Client: The target is geranylgeranylglyceryl phosphate synthase from Bacteroidota.

Target sequence: MKTVSKLLKNLSKSRRKGVAWLVDPEKELDLEQFSWIGNSGLDLILVGGSSFSAGYFDKTVQQLRKIGRSIPICIFPGSYLQLSQKADAILFMVLISGRNPEFLISHQVKAALEVQESGLEVLPTGYILVNNGELLSVHSVSQTLPLSNDDPDFVKSTALAGKFMGMRFFYLDAGSGASVPVSSGVISAVKNAVKSPLIVGGGLTDSEKVRKAFDAGADLIVLGNAIEKDPGFLSEVLDIKRWYNHSLNIN

Starting binder: MSEEEIAREVKELAQNVEDSPEFHDRLELLLQRVFGEAESEEEKRQAAEWLKRAIRNSGASPKKYEFLARFTGVFIAIHLGKDAAEEFVRELLG

Computed backbone of the complex, before any changes:
């Protein structure tokens, strides 16, 4: 069943906004404090981190299934070895902001047969790191440079090349723990060029940044660290999403 | 790579490469080569010192100089850790 692909395409085509929660199985987070999440209006749970054991990954997915009820669970892989048949889908990411062949094709080749056997819905995704040189763990994992937040044309060209190569979804990521999110200029340049579902994450630490990302054309925003620091922020963001989606229905 | 080779490439980037994708890709390639050839922590620290001097002496415009410092700092963090990278960037940018 192509539940996650349909979700993302519908957001994009209908100009509706979605919210995803990124859960890192390596972090000790008390998931019971999120028992309310299943009825919250959250659109998607992403699961992934920089490294983890297989046991923790499956256990985390099971816990999230329980509290999330019908919310789809999608793998956000930090490496080619992060799979769970208990999830619904996987972002099959190509790190197109960098020039590291391990993340452009080699990891994908290593994972492909296991992904096929898993039965997961596969979402071909162009993954683009965008920041101005912040010292973030994502760079240590990928061993690549980000694209500059001040160069929307370069980010646009990168995403468009990915589209011509067959990628159907795009993820602009400032990086976990980023202090500055992907800029409105970058988001709008990419969205207008690719017109595909656009996911934006990293550095979305307050309501104004969330609103700017939605206004610029993000279809789905991803929250992780900000929710870990303040679970009430997730509720606040979901209210913002409802406001955007209500406004579109009226107009 | 020798210090002279690093200095030559950094100066070329600073003075002659105007195309943003080319600048980005050549910098990433340079850093991958420099730190890929450095096998020990001592060699990586030496490479970081050579890169620091190369950037200081590059003649880069203020915008390119900041870009060089911060983005090279990303690779310093990868190979020598966050504390070394913060010191590297601070010494170049204040």
């Amino acid at each position: 069943m192509k539940t996650v692909s349909k979700l993302l395409k519908n957001l994009s085509k209908s100009r509706r906004k979605g919210v995803a929660w990124l859960v890192d199985p390596e972090k000790e987070l008390d998931l019971e404090q999120f028992s309310w999440i299943g009825n919250s209006g959250l659109d998607l749970i992403l699961v992934g981190g920089s490294s983890f054991s297989a046991g923790y990954f499956d256990k985390t997915v099971q816990q999230l299934r329980k509290i999330g009820r019908s919310i789809p669970i999608c793998i956000f892989p930090g490496s080619y070895l992060q799979l769970s048949q208990k999830a619904d889908a996987i972002l099959f990411m190509v790190l197109i902001s960098g020039r590291n062949p391990e993340f452009l094709i080699s990891h994908q080749v290593k994972a492909a047969l296991e992904v096929q056997e898993s039965g997961l819905e596969v979402l071909p995704t162009g993954y683009i790191l965008v920041n101005n040189g912040e010292l973030l763990s994502v760079h240590s994992v990928s061993q690549t440079l980000p694209l500059s937040n001040d160069d929307p044309d370069f980010v646009k060209s990168t995403a468009l090349a990915g589209k011509f190569m067959g990628m159907r979804f795009f993820y602009l990521d400032a990086g976990s723990g980023a202090s500055v999110p992907v800029s409105s200029g970058v988001i709008s340049a990419v969205k207008n060029a690719v017109k595909s579902p656009l996911i934006v994450g990293g550095g979305l630490t307050d309501s104004e940044k969330v609103r700017k990302a939605f206004d610029a054309g993000a279809d789905l925003i991803v929250l992780g660290n900000a929710i870990e620091k303040d679970p009430g922020f997730l509720s606040e963001v979901l209210d913002i999403k409802r406001w955007y989606n209500h406004s579109l229905n009226i107009n | 790579m020798s210090e002279e080779e690093i200095a030559r490439e950094v100066k070329e980037l600073a003075q002659n490469v105007e195309d943003s994708p080319e600048f980005h890709d050549r910098l990433e390639l340079l850093l991958q080569r420099v730190f890929g050839e450095a096998e020990s922590e001592e060699e990586k620290r030496q490479a970081a010192e050579w890169l620091k001097r190369a950037i200081r002496n590059s003649g880069a415009s203020p915008k390119k100089y900041e870009f060089l410092a911060r983005f090279t700092g990303v690779f310093i963090a990868i190979h020598l850790g966050k504390d070394a990278a913060e010191e590297f960037v601070r010494e170049l940018l204040g």

Consultant: Every complex here is a computed model, so each binding outcome is a prediction rather than a measurement.

Client: What does histidine in place of the binder's Phe75 do?

Consultant: Phe75 lies in helix 4, against target Gln143, Thr144 and Leu145. The swap brings a large predicted loss, with no reliable bound arrangement. Histidine is probably too polar to cover that leucine well.

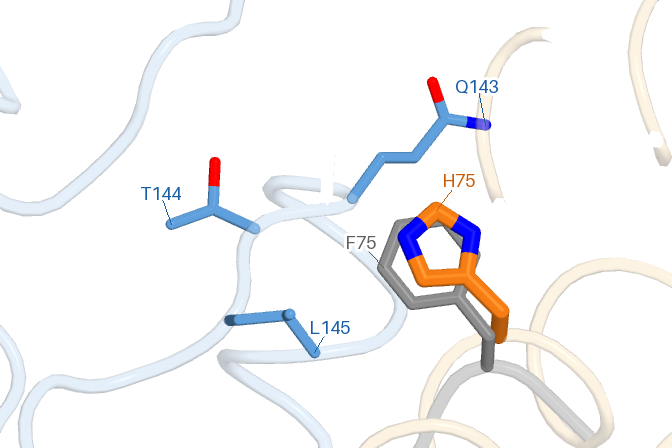
Histidine (orange) in place of Phe75 (gray), with target Gln143, Thr144 and Leu145 (blue). The close-ups each come from a single predicted structure, whose polar contacts are dashed; the text counts only contacts that most of the models share.

Client: And tyrosine in place of Phe71?

Consultant: This helix 4 ring touches target Asn132, Gly133, Leu145 and Pro146. The variant is a better predicted binder and becomes the current lead. Tyrosine keeps those contacts and adds a hydrogen bond to the target's Asn131 backbone, which likely explains the gain.

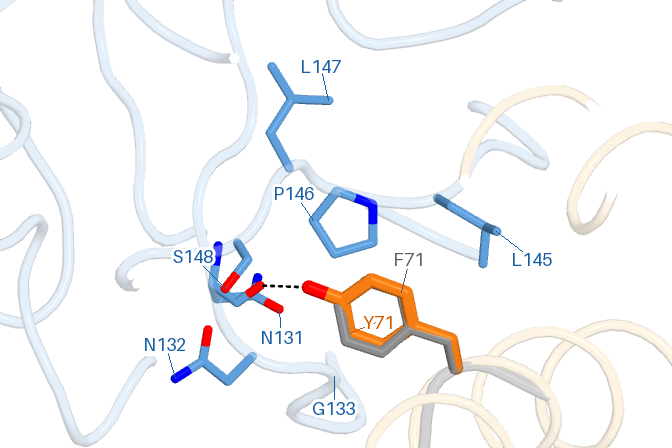
Tyrosine in place of Phe71, with target Asn131, Asn132, Gly133, Leu145 and Pro146.

Client: What about arginine in place of Glu28, with lysine in place of Tyr71?

Consultant: Glu28, in helix 2, hydrogen-bonds to the target backbone at Arg99 and Leu145, while Tyr71 holds the contacts just described. The predicted loss is large, and no dependable complex emerges. Either the charge reversal or the missing ring could be responsible.

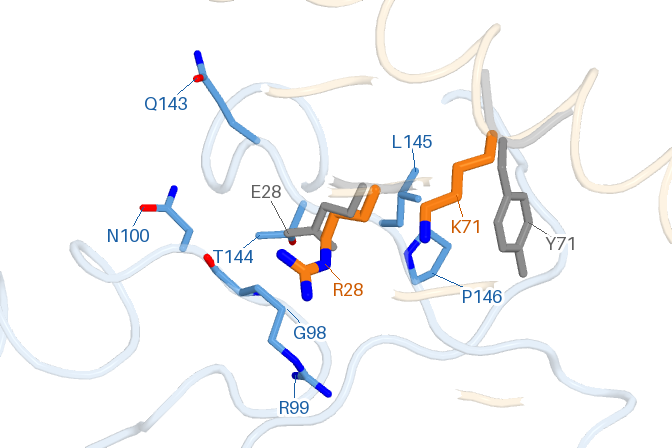
Arginine in place of Glu28 and lysine in place of Tyr71, overlaid on the earlier pose near target Arg99, Leu145 and Pro146.

Client: Tyrosine in place of Glu28, and threonine in place of Glu86?

Consultant: Besides its backbone bonds, Glu28 touches target Thr144 and Leu145; Glu86, in helix 5, only grazes target Leu135. This is a poorer predicted binder than the current lead. Tyr28 meets target Arg99 and Leu145 without those bonds, and binder Phe75 loses target Gln143 and Thr144. That implicates position 28 without isolating it.

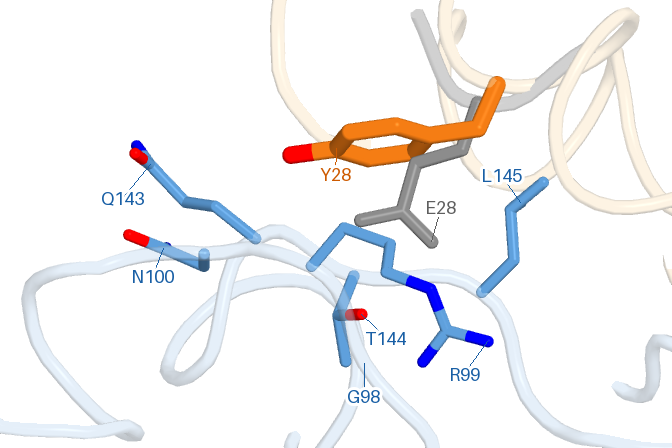
Tyrosine in place of Glu28, with target Arg99, Thr144 and Leu145.

Client: How about tyrosine in place of Ile78, plus serine in place of Gly81?

Consultant: Ile78, in helix 4, rests against target His139, Ser140 and Gln143; Gly81, in a loop, has no lasting target contact. Predicted binding is about unchanged. Tyr78 exchanges target His139 for Val141, Ser81 stays unengaged, and binder Val74 and Lys82 lose target Leu145 and Leu135, respectively. Position 78 seems to have room for a ring.

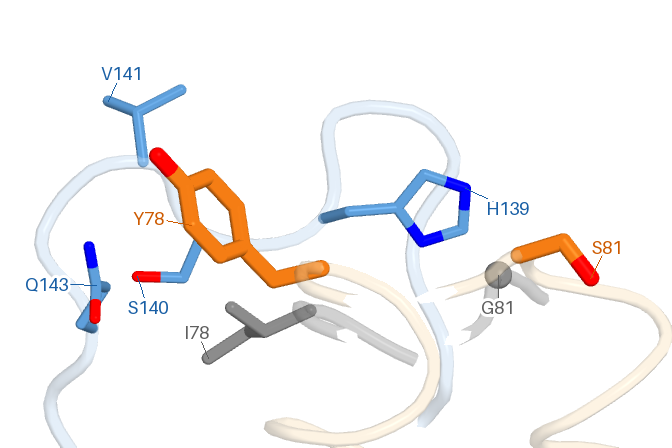
Tyrosine in place of Ile78 and serine in place of Gly81, with target His139, Ser140, Val141 and Gln143.

Client: Glutamate in place of Gln32, with serine in place of Val74?

Consultant: Gln32, in helix 2, brushes target Arg99 and Gln143. Val74, in helix 4, nestles against target Gly133, His139 and Leu145. A large predicted loss follows, leaving the binder's placement uncertain. Losing valine's nonpolar surface is a plausible cause, though the added charge may contribute.

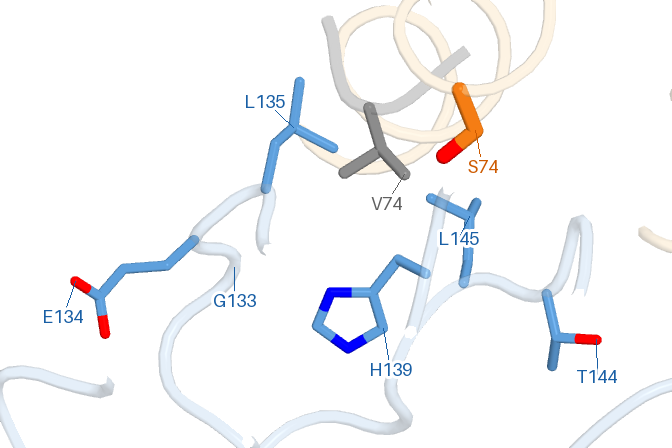
Serine in place of Val74, with target Gly133, His139 and Leu145.

Client: What happens with isoleucine in place of Pro21?

Consultant: Pro21, in helix 2, touches target Phe154. Predicted binding holds about level, so the current lead stays. Isoleucine keeps that contact, while binder Ile78 loses target Ser140. Proline's ring appears dispensable.

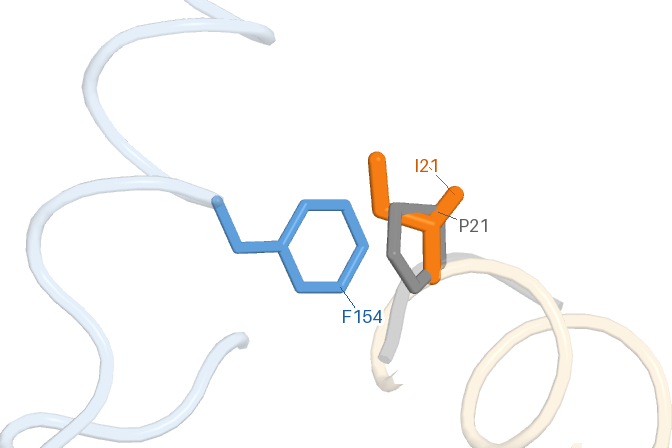
Isoleucine in place of Pro21, with target Phe154.

Client: And isoleucine in place of His24, with glycine in place of Leu27?

Consultant: Both helix 2 residues touch target Leu145; His24 also meets target Leu147 and Phe154 and hydrogen-bonds to the Pro146 backbone. The variant is a much poorer predicted binder, without a convincing docked position. Isoleucine's side chain cannot hydrogen-bond, and glycine removes nonpolar surface and may loosen the helix, so either could hurt.

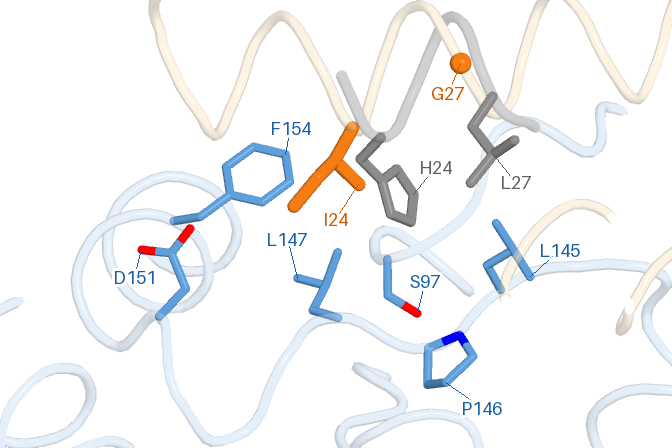
Isoleucine in place of His24 and glycine in place of Leu27, with target Leu145, Pro146, Leu147 and Phe154.

Client: Serine in place of Ile78?

Consultant: Ile78 spans target His139, Ser140 and Gln143. The result is a predicted loss. Serine reaches only Ser140, probably being too short to cover the patch. Binder Lys82 also loses target Leu135, though binder Gln32 gains a hydrogen bond to the target's Arg99 backbone.

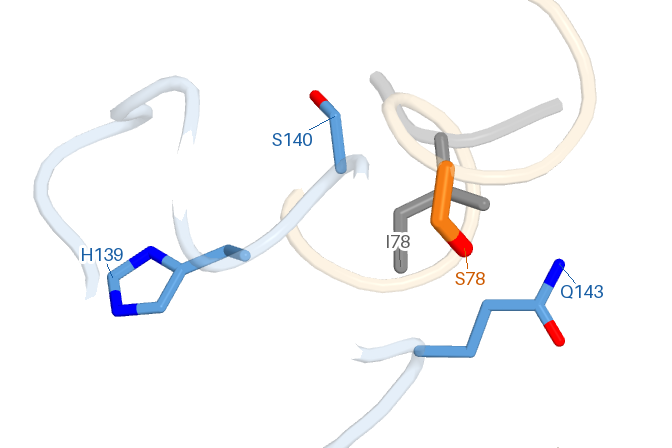
Serine in place of Ile78, with target His139, Ser140 and Gln143.

Client: What about histidine in place of both Phe67 and Ile78?

Consultant: Phe67, in helix 4, skims target Ser148, and Ile78 covers the patch just described. There is little predicted change. His67 makes no lasting contact, while His78 hydrogen-bonds to target Gln143 and the Ser140 backbone. These bonds may offset lost contacts, including binder Val74's with target Leu145.

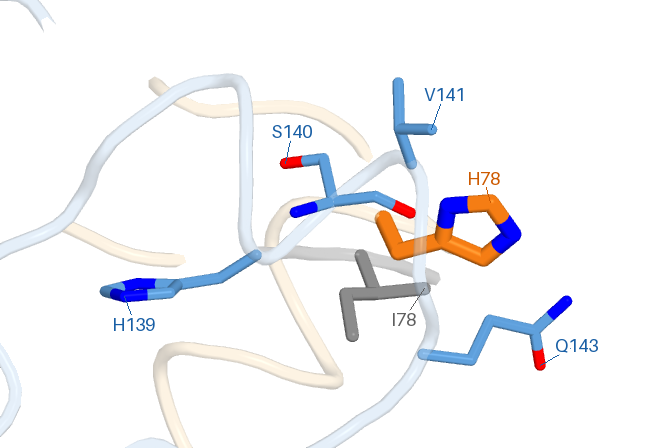
Histidine in place of Ile78, with target His139, Ser140 and Gln143.

Client: Tryptophan in place of Glu28, alone?

Consultant: Glu28 bridges the target backbone at Arg99 and Leu145. This swap gives a much poorer predicted binder. Tryptophan touches both residues but bonds to the target's Gln143 backbone instead, and binder Phe75 and Ile78 lose target Thr144 and His139, respectively. As with tyrosine, bulk seems no substitute for glutamate's ability to accept backbone hydrogen bonds.

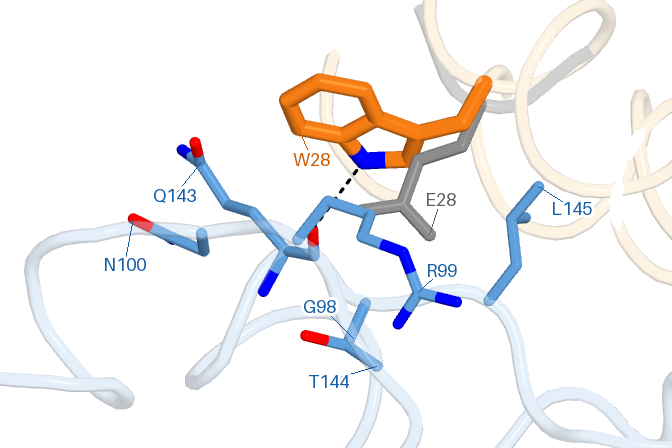
Tryptophan in place of Glu28, with target Arg99, Gln143, Thr144 and Leu145.

Client: How does tyrosine in place of Asp25 fare, with histidine in place of Arg70?

Consultant: Asp25, in helix 2, forms a salt bridge with target Arg99; Arg70, in helix 4, lightly contacts target Asn132 and Gly133. Together the swaps cause a large predicted loss. His70 remains peripheral, while Tyr25 bonds to the target's Ser97 backbone and touches its Gly98, Arg99 and Phe154. Broader contact may not repay the lost charge pairing, although His70 could share the blame.

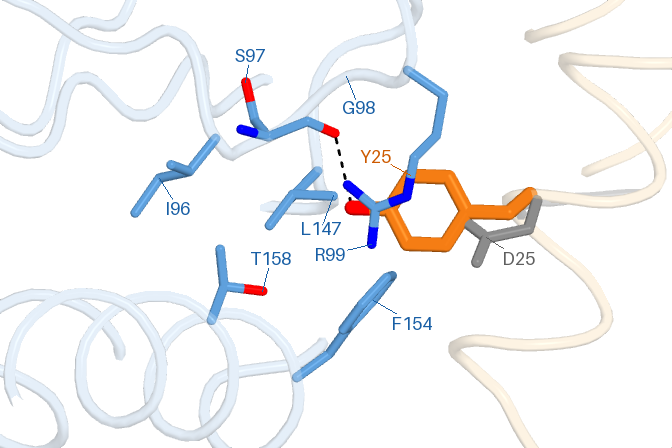
Tyrosine in place of Asp25, with target Ser97, Gly98, Arg99 and Phe154.

Client: Threonine in place of Ile78, and leucine in place of Ala85?

Consultant: Ile78 meets target His139, Ser140 and Gln143, and Ala85, in helix 5, meets target Leu135. The predicted loss is large. Thr78 hydrogen-bonds to Ser140 but gives up His139, and Leu85 still touches Leu135. Binder Tyr71, Val74 and Phe75 all shed contacts, suggesting that a smaller residue at 78, a larger one at 85, or both, unsettle helix 4.

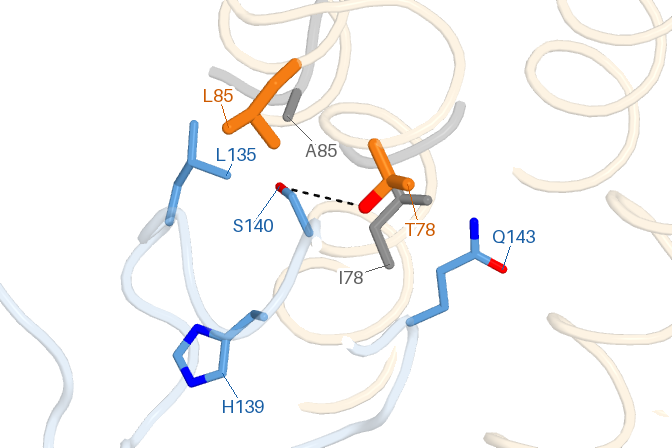
Threonine in place of Ile78 and leucine in place of Ala85, with target Leu135, His139, Ser140 and Gln143.

Client: And asparagine in place of Pro21, with threonine in place of Phe67?

Consultant: Pro21 sits against target Phe154, and Phe67 just reaches target Ser148. The pair yields a predicted gain and joins Tyr71 in the current lead. Asn21 keeps the Phe154 contact and hydrogen-bonds to target Arg99, while Thr67 has no persistent partner. Binder His24 and Tyr71 gain bonds to the target backbone at Ser97 and Ser148, respectively. The added bonds plausibly help, but neither swap can be credited alone.

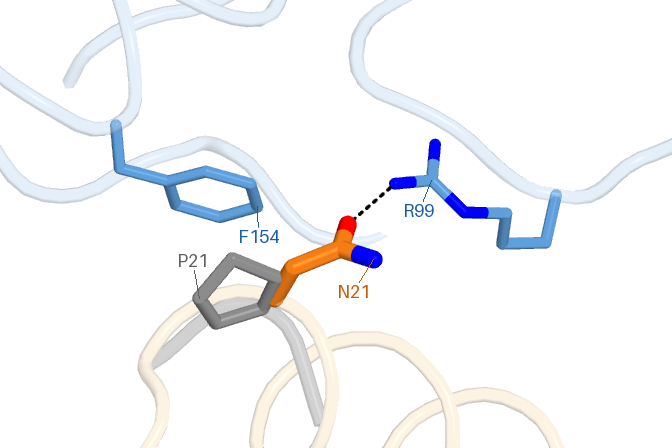
Asparagine in place of Pro21, with target Arg99 and Phe154.

Client: What about isoleucine in place of Tyr71, with lysine in place of Glu86?

Consultant: Tyr71 now bonds to the target backbone at Asn131 and Ser148, with its ring against target Leu145 and Pro146; Glu86 grazes target Leu135. This is a far poorer predicted binder, with no trustworthy bound model. Losing the ring and hydroxyl is the likelier cause, though the charge reversal may matter.

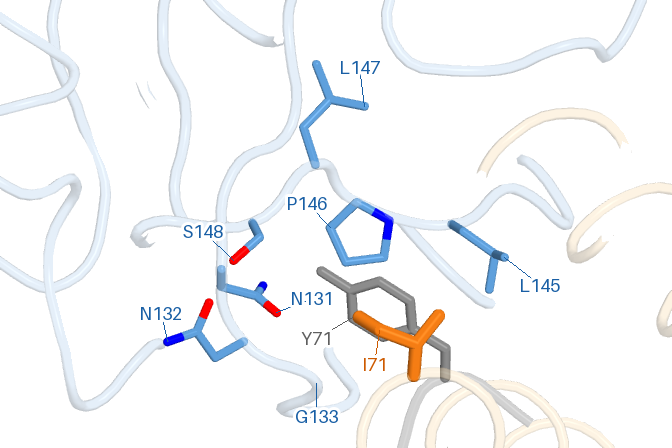
Isoleucine in place of Tyr71, with target Asn131, Leu145, Pro146 and Ser148.

Client: Which design is best overall?

Consultant: The one with asparagine in place of Pro21, threonine in place of Phe67 and tyrosine in place of Phe71. It is a better predicted binder than the start, with a confidently modeled interface.

Final binder: MSEEEIAREVKELAQNVEDSNEFHDRLELLLQRVFGEAESEEEKRQAAEWLKRAIRNSGASPKKYETLARYTGVFIAIHLGKDAAEEFVRELLG

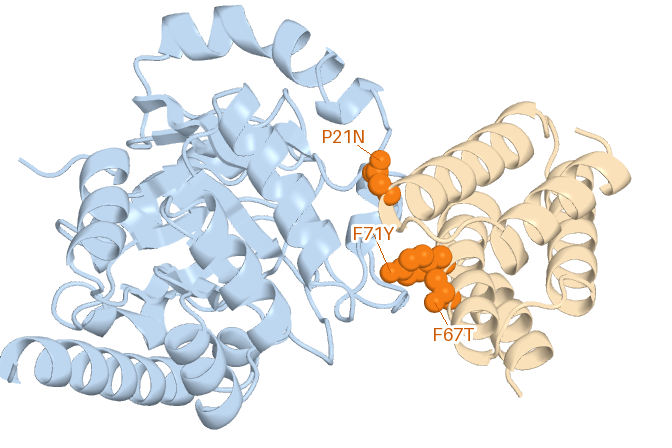
The final complex, with the target pale blue, the binder pale orange and side chains that differ from the start as orange spheres.

Client: So what does this target want from a binder?

Consultant: The predictions favor surrounding target Leu145 from helices 2 and 4, using His24, nonpolar Leu27, Val74 and Phe75, and a tyrosine at 71 that also bonds to the target backbone. Near target Arg99, they favor glutamate at binder position 28 for backbone bonds and, on evidence from paired swaps, aspartate at 25 for the salt bridge and asparagine at 21 for a hydrogen bond. Position 78 appears to need size, tolerating isoleucine, tyrosine or histidine. The predictions disfavor small polar residues there, aromatic bulk at 28 and histidine at 75, and probably also losing the ring at 71 or the nonpolar side chains at 27 and 74.